# Side-chain swaps in a minibinder against a bacterial DUF5615 domain-containing protein

Target, the DUF5615 domain-containing protein: MRFLIDAQLPIRLARLLREFGYDTIHTRELPAQNKTPDSTINLISLQDKRIVITKDSDFVNSFLASQKPYKLLLISTGNIKNSDLEALFVANLGAMVKLLDQHSYIEVSRDSITVHC

Starting binder: QPPPYILPAFEKDGKYFIIDKDGRIKEVPVPEALISPDVIVNVIEDENGNILGFKAVKKPKKQ

In silico complex, binder last:
């Protein structure tokens, strides 16, 4: 299972997921770094079967209208400290991975997980 | 655009059900990875009874 983390989320999250054994890249690690367009993120996601992790609801509209990216993990926590975000992933990673094996779009907040499709 | 219906699921004999907007009991396919004693699972339905999604929310703590 492979991930691509959008620029609005910390690169530390990519390192955390790699420590758990998941092939993960962050947009800062791409040639255009934080200027990487959404269309490029969607293309990489489809080509490499990378689940996009993002706070940006614009990816939701693209997913519903055009089935891009490959799969979507939306973070809807609002403002969150990096340590709290990492703890949220550690606590829920097992469930997230199982859900993303069977589903294409899930959403995670501080107190909820939603399966959309 | 009408808001979706948010309907709490309940368990009986290893299966999950809701009471829909018309008061009828209906079995629903709750994803197993959402099931925990610490969460309430809500089923999200449109006005026609189509399932839009499943939301697991942490239970409130007793004070």
């Amino acid at each position: 299972m492979r991930f691509l983390i959008d620029a609005q989320l910390p690169i530390r999250l990519a390192r955390l997921l790699r420590e758990f054994g998941y092939d993960t890249i962050h947009t800062r690690e791409l040639p255009a770094q934080n200027k990487t367009p959404d269309s490029t993120i969607n293309l990489i996601s489809l080509q490499d079967k990378r689940i996009v992790i993002t706070k940006d609801s614009d990816f939701v509209n693209s997913f519903l209208a055009s089935q891009k990216p490959y799969k979507l993990l939306l973070i809807s926590t609002g403002n969150i400290k990096n340590s709290d975000l990492e703890a949220l992933f550690v606590a829920n990673l097992g469930a997230m991975v199982k859900l993303l094996d069977q589903h294409s779009y899930i959403e995670v907040s501080r107190d909820s997980i939603t399966v959309h499709c | 655009q009408p808001p979706p219906y948010i309907l709490p699921a309940f368990e009986k004999d290893g299966k999950y059900f809701i009471i829909d907007k018309d008061g009828r009991i209906k079995e629903v396919p709750v994803p197993e990875a959402l099931i925990s004693p610490d969460v309430i699972v809500n089923v999200i339905e449109d006005e026609n009874g189509n399932i839009l999604g499943f939301k697991a929310v942490k239970k409130p703590k007793k004070q």

All structures and binding effects here are computed predictions, not experimental findings.

1. Q: Is swapping the binder's alanine 33 to valine bad news for binding? A: No, it is predicted to be good news. This loop residue keeps its contacts with the target's helical Lys98 and Leu99 and now reaches Ala95, plausibly through its extra methyl groups. Binder Leu52 also gains a backbone hydrogen bond to target Cys117, and binder Phe54 settles against that cysteine. This mutant becomes the current lead.

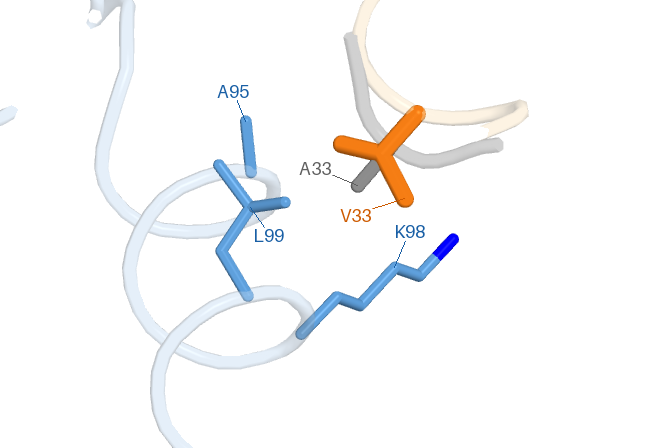
Alanine 33 to valine, with the old side chain gray, the new one orange, and target Ala95, Lys98 and Leu99 blue. Each close-up shows one of several predicted models, with close polar atoms joined by dashes; the text follows the consensus of the predictions, so the two can differ.

2. Q: Do lysine 55 to threonine and alanine 56 to leucine, both in binder strand 6, reduce affinity? A: Yes, predicted affinity falls sharply. In the current lead, Lys55 lies against target Ser112 and Thr114, and Ala56 shares a backbone hydrogen bond with target Ile113. The mutant cannot be placed reliably, and neither swap can be blamed from this result alone.

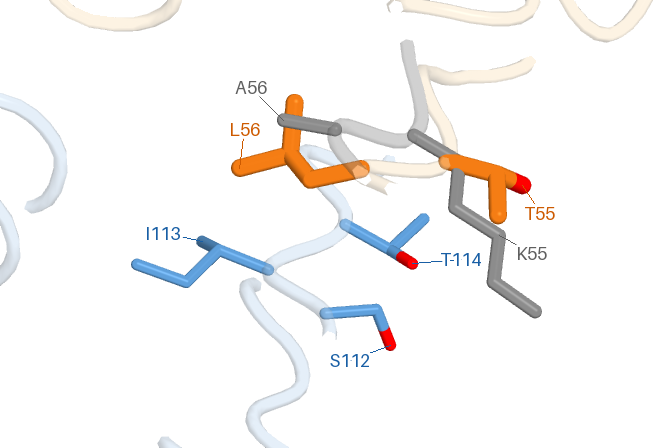
Lysine 55 to threonine and alanine 56 to leucine, overlaid on the lead's pose beside target Ser112, Ile113 and Thr114.

3. Q: Would valine 33 to aspartate with valine 57 to isoleucine strengthen the binder's grip? A: No, the modelled grip is much weaker. Asp33 loses target Ala95, and its charge may suit the neighbouring Leu99 poorly. Strand residue 57 still only grazes target Asp111 and Ser112. Binder Phe54 and Lys58 lose packing contacts, although Pro31 gains one with target His103.

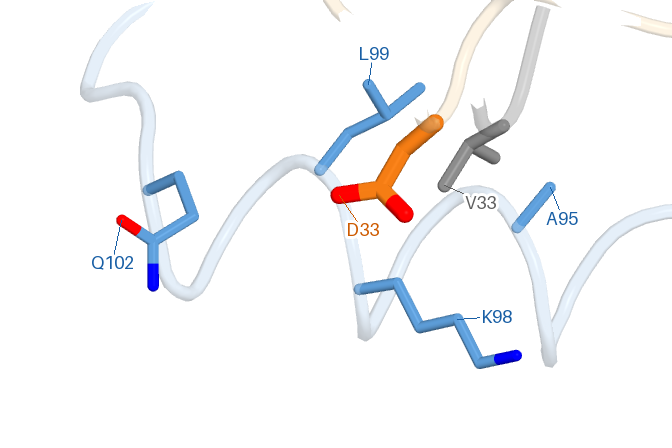
Valine 33 to aspartate, with target Ala95, Lys98, Leu99 and Gln102.

4. Q: How would you characterise the impact of binder lysine 55 to tyrosine and lysine 58 to glutamate on the bound state? A: It is predicted to be greatly destabilised, and no dependable arrangement emerges. Lys58 normally rests against target Asp111 and bonds to its backbone. Glutamate could be repelled there, but the tyrosine may also contribute.

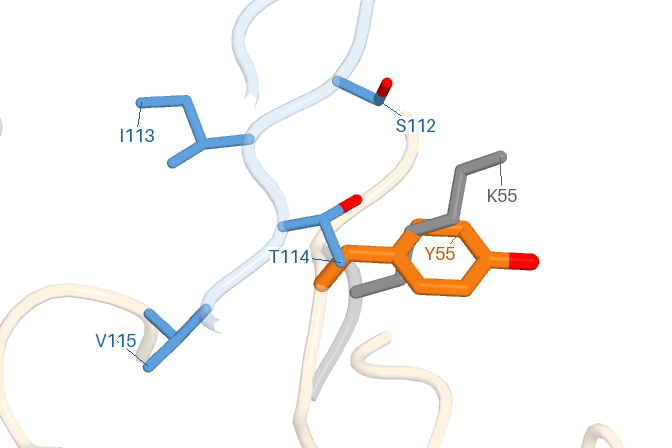
Lysine 55 to tyrosine, overlaid on the lead's pose beside target Ser112 through Val115.

5. Q: Is binder isoleucine 51 to arginine something I'd regret ordering? A: Probably; computed binding gets far worse. The loop isoleucine only brushes target Cys117, while arginine makes no lasting contact, and binder Phe54 loses its packing against that cysteine. These small changes do not fully explain so large a drop.

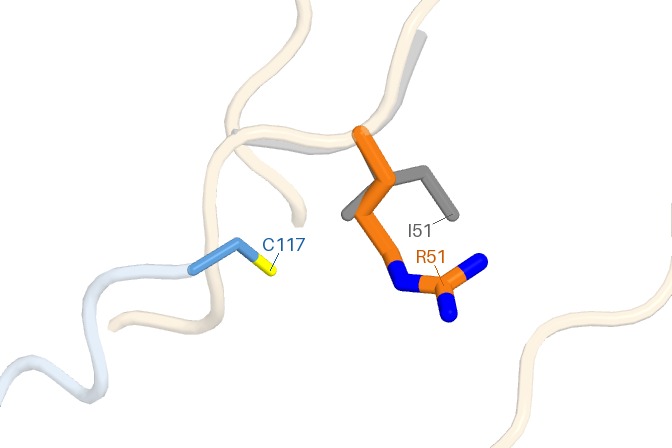
Isoleucine 51 to arginine, with target Cys117.

6. Q: Are binder leucine 52 to phenylalanine and lysine 55 to glutamine bad news? A: Yes, very bad news for predicted binding. Strand residue 52 keeps its backbone bond to target Cys117, while Gln55 holds target Thr114 but loses Ser112. A shorter, uncharged residue may serve less well at 55, though the new ring could also be responsible.

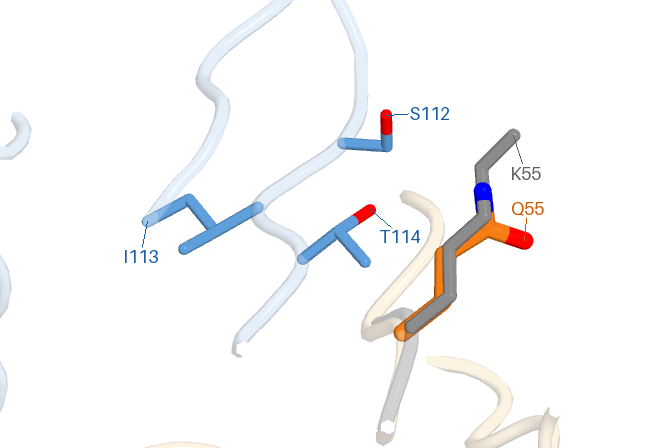
Lysine 55 to glutamine, with target Ser112, Ile113 and Thr114.

7. Q: Do leucine 34 to arginine and lysine 55 to methionine reduce the binder's affinity? A: Yes, expected affinity drops steeply, with no trustworthy placement. Loop residue Leu34 had nestled against target Ile113 and Val115, a greasy surface that would probably accommodate a charge badly. The swap at 55 also removes a charge, so the cause is uncertain.

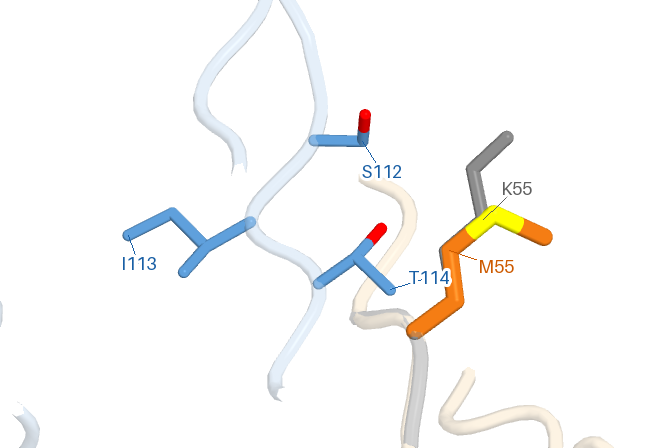
Lysine 55 to methionine, overlaid on the lead's pose beside target Ser112, Ile113 and Thr114.

8. Q: Would leucine 52 to asparagine with lysine 58 to glutamate tighten the binder's grip? A: No, the predicted grip weakens greatly, and the new contacts cannot be read. The original residues tie down the ends of the paired strand at target Cys117 and Asp111. Both mutants carrying Glu58 fare badly, which fits repulsion from Asp111 without proving it.

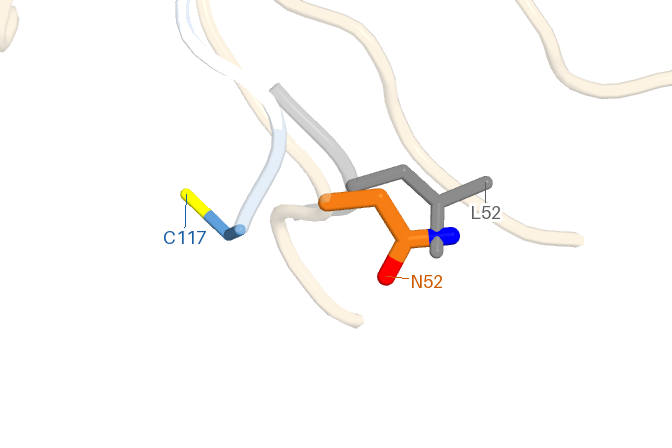
Leucine 52 to asparagine, overlaid on the lead's pose beside target Cys117.

9. Q: What do binder valine 33 to alanine and lysine 55 to arginine do to the bound state? A: They stabilise it in the model. Ala33 gives up target Ala95, but Arg55 keeps target Ser112 and Thr114 and adds a hydrogen bond to the latter, as suits a long donor beside hydroxyl groups. Binder Pro31 also meets target Val115. Only Arg55 now differs from the start, so it earns the credit. This mutant becomes the current lead.

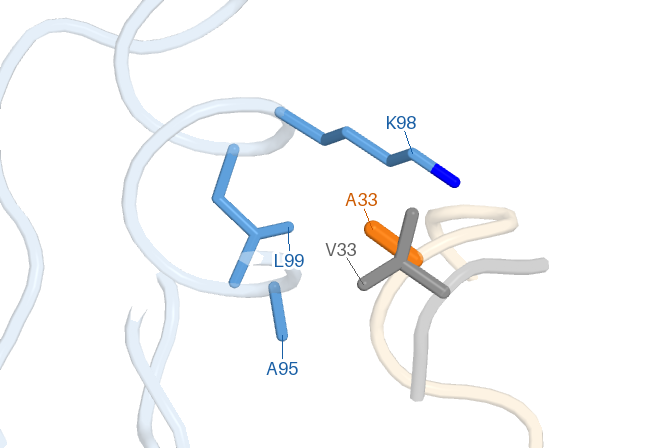
Valine 33 to alanine, with target Ala95, Lys98 and Leu99.

10. Q: Would I regret ordering binder alanine 56 to leucine on its own? A: Probably; predicted binding is far worse, and the binder finds no convincing position. Ala56 bonds to target Ile113 through its backbone. There may be too little room for leucine while the two strands stay paired.

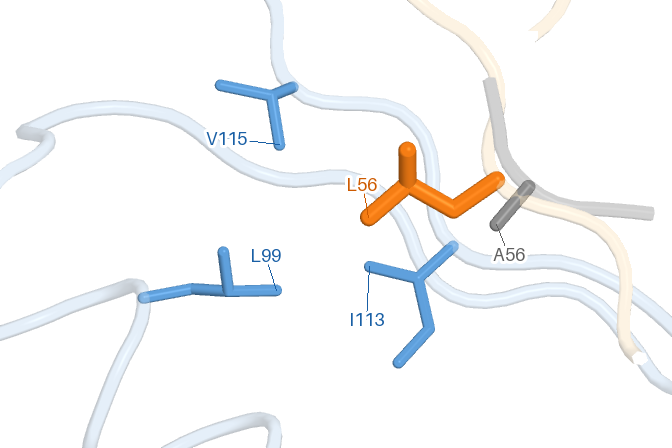
Alanine 56 to leucine, with target Leu99, Ile113 and Val115.

11. Q: May I ask whether binder proline 29 to glutamate, glycine 53 to alanine and valine 57 to lysine are bad news? A: No, they are good news for modelled binding. Lys57 presses against target Asp111 and Ser112, which valine only skimmed, perhaps helped by charge attraction. Ala53 adds target Thr114 to its light contacts with Val115, His116 and Cys117, and may stiffen the strand. Loop residue 29 makes no persistent contact either way. No swap is isolated, and all three pass into the current lead.

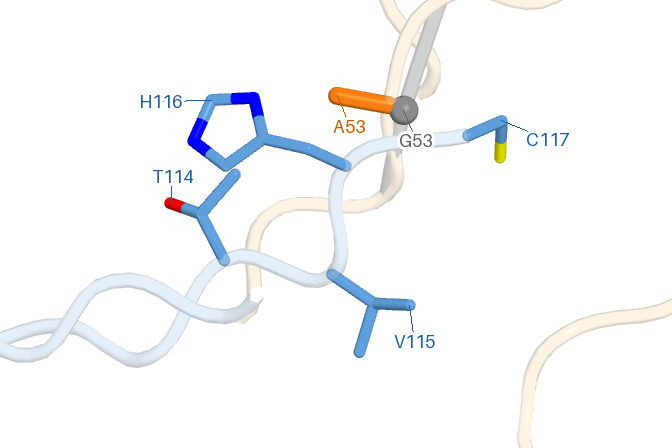
Glycine 53 to alanine, with target Thr114 through Cys117.

12. Q: Do alanine 53 to isoleucine and lysine 57 to histidine lower the binder's affinity? A: Yes, computed affinity is much lower, and no reliable complex results. Branched isoleucine might crowd the target strand that alanine lightly touched, while histidine largely gives up the positive charge beside target Asp111. Either could matter.

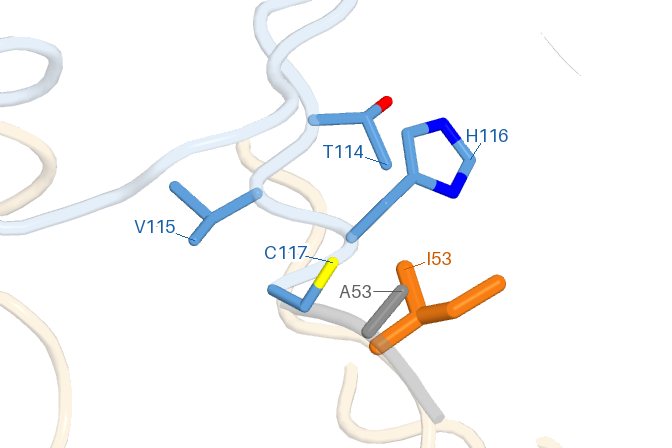
Alanine 53 to isoleucine, with target Thr114 through Cys117.

13. Q: Would leucine 52 to tyrosine, alanine 53 to glutamine and lysine 57 to leucine strengthen the binder's hold? A: No, the predicted hold is far weaker. Tyr52 retains the backbone bond to target Cys117, and Gln53 makes fuller contact with target Thr114 and His116. However, Leu57 scarcely reaches target Asp111 and Ser112, a polar pair unlikely to suit it, and binder Arg55 loses Ser112.

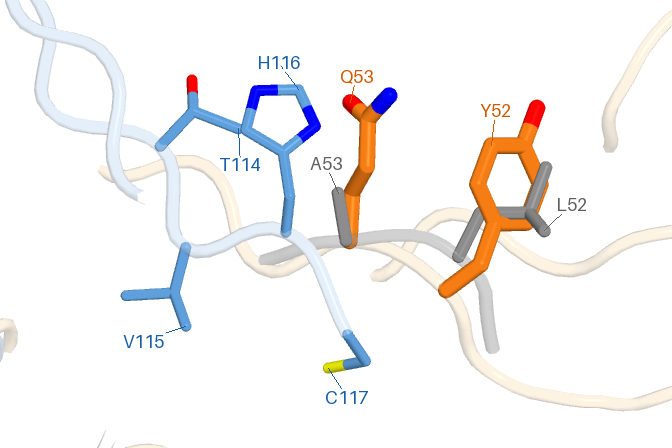
Alanine 53 to glutamine and leucine 52 to tyrosine, with target Thr114 through Cys117.

14. Q: How do binder leucine 34 to serine, phenylalanine 54 to tyrosine and alanine 56 to serine affect the bound state? A: The modelled state is strongly destabilised, and the binder shifts. Ser34 loses target Ile113 and only grazes Leu99 and Val115. Residues 54 and 56 keep their backbone bonds, but binder Leu52 and Tyr54 let go of target Cys117, and Lys57 of target Asp111. All three swaps add polarity, which probably suits this hydrophobic patch poorly.

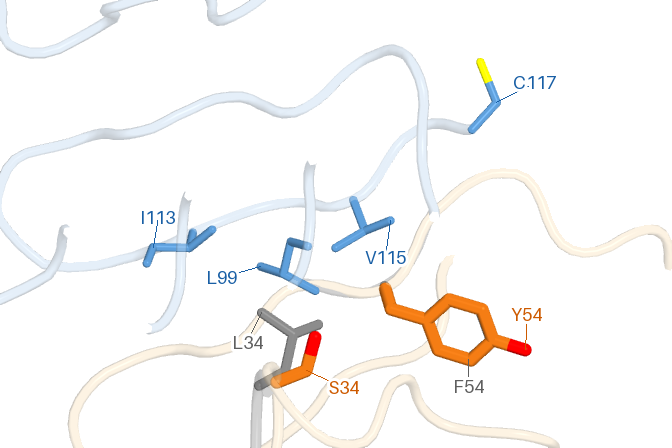
Phenylalanine 54 to tyrosine and leucine 34 to serine, with target Leu99, Ile113, Val115 and Cys117.

15. Q: Is binder alanine 53 to leucine an order I'd regret? A: Probably; binding is predicted to get worse. Leucine sits more fully against target Thr114 and His116 than alanine does, and binder Arg55 gains a salt bridge with target Glu107. These added contacts do not explain the decline.

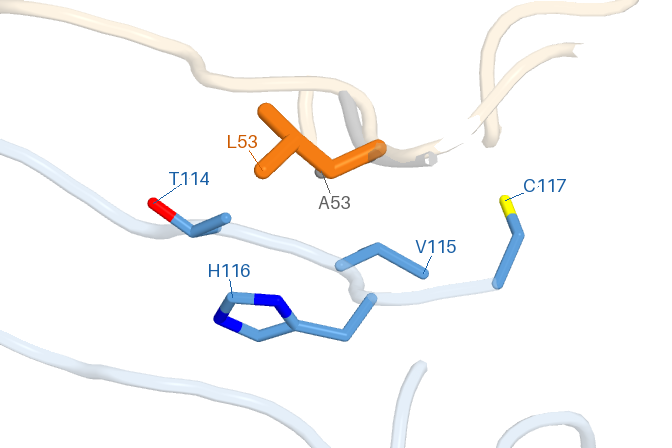
Alanine 53 to leucine, with target Thr114 through Cys117.

16. Q: Are binder phenylalanine 54 to leucine and arginine 55 to leucine bad news? A: Yes, expected binding suffers greatly. Leu54 keeps the backbone bond to target Val115 but no longer reaches Cys117. Leu55 still touches target Thr114, but loses Ser112 and cannot form a side-chain hydrogen bond. Binder Pro31 and Leu52 also lose their respective links to target Val115 and Cys117.

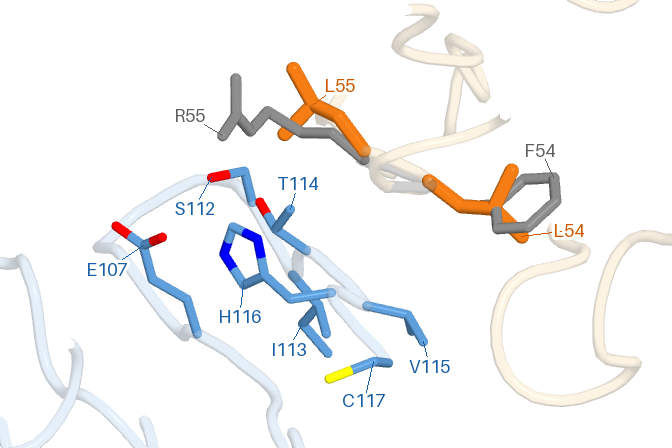
Arginine 55 to leucine and phenylalanine 54 to leucine, with target Glu107 and Ser112 through Cys117.

17. Q: Does alanine 53 to threonine reduce the binder's affinity? A: Yes, predicted affinity falls a long way. Threonine leans on target Val115 and His116, while binder Pro31 loses Val115, and binder Leu52 and Phe54 lose target Cys117. The larger leucine costs less here, so branching near the backbone or polarity may matter as well as size.

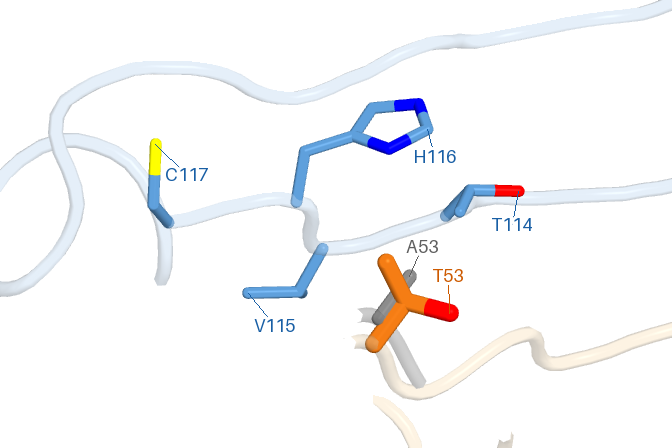
Alanine 53 to threonine, with target Thr114 through Cys117.

18. Q: Would phenylalanine 54 to threonine, arginine 55 to histidine and lysine 57 to tyrosine firm up the binder's grip? A: No, the computed grip is much looser. Thr54 keeps just its backbone bond, His55 merely skims target Ser112 through Thr114, and Tyr57 holds target Ser112 but not Asp111. Binder Pro31, Leu52 and Lys58 each lose a contact too. Reduced packing and lost positive charge may both contribute.

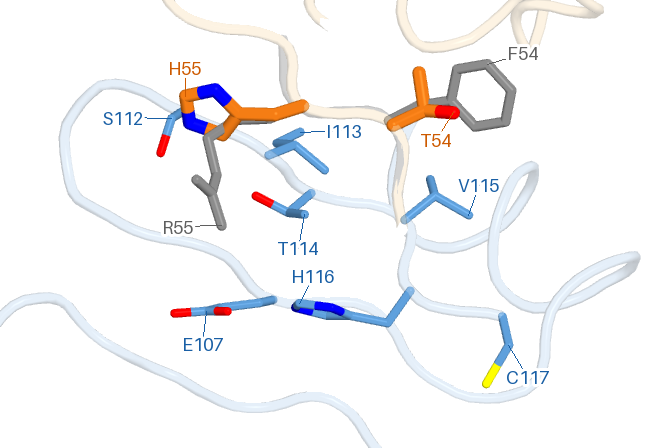
Arginine 55 to histidine and phenylalanine 54 to threonine, with target Glu107 and Ser112 through Cys117.

19. Q: How would you describe the effect of binder phenylalanine 54 to methionine and arginine 55 to glycine on the bound state? A: It is predicted to be severely destabilised. Met54 stays bonded to the backbone of target Val115 but loses Cys117. Gly55, lacking a side chain, forfeits the hydrogen bond and hardly meets target Ile113 and Thr114. Binder Pro31 and Leu52 again lose their contacts. The two swaps' effects cannot be separated.

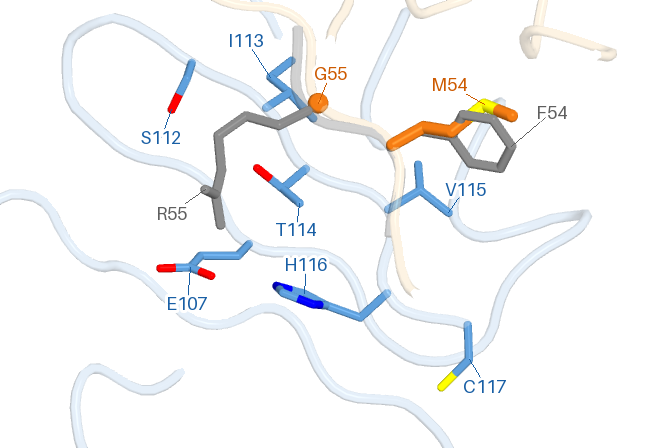
Phenylalanine 54 to methionine and arginine 55 to glycine, with target Glu107 and Ser112 through Cys117.

The best design overall is mutant 11, which is predicted to bind far better than the start. It carries proline 29 to glutamate, glycine 53 to alanine, lysine 55 to arginine and valine 57 to lysine.

Final binder: QPPPYILPAFEKDGKYFIIDKDGRIKEVEVPEALISPDVIVNVIEDENGNILAFRAKKKPKKQ

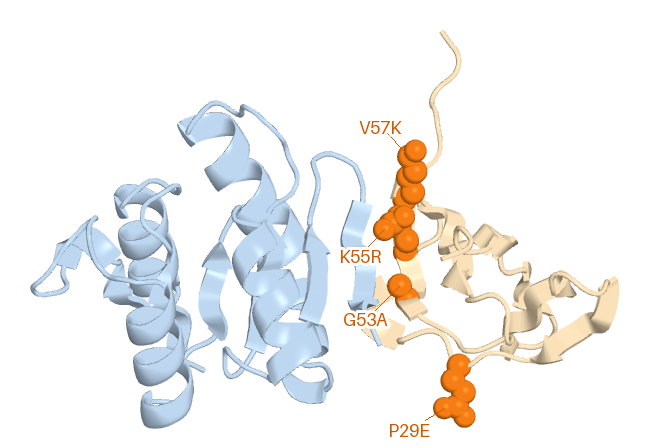
The whole final complex, with the target pale blue, the binder pale orange, and side chains that differ from the start as orange spheres.

The predictions favour a binder that pairs a strand with the target, the backbones of binder residues 52, 54, 56 and 58 bonding to target Cys117, Val115, Ile113 and Asp111 respectively. Along that strand, they favour long, positive side chains by the target's polar Asp111, Ser112 and Thr114. Arginine at 55 has the clearest support, while the lysines at 57 and 58 are tested only alongside other swaps.

The remaining contacts appear to call for nonpolar residues: binder Phe54 against target Cys117, Leu34 against target Leu99, Ile113 and Val115, and Pro31 against that same valine. At binder position 33, facing the target helix, valine beats alanine alongside Lys55 but is untested with Arg55.

Alanine is favoured at binder positions 53 and 56. Single swaps argue against leucine at either, threonine at 53 and arginine at 51. Combined swaps argue, less firmly, against acidic residues at 33 or 58, polar ones at 34, and replacing Phe54. Extra contact at one position is no guarantee of better predicted binding, especially when it costs part of the strand pairing.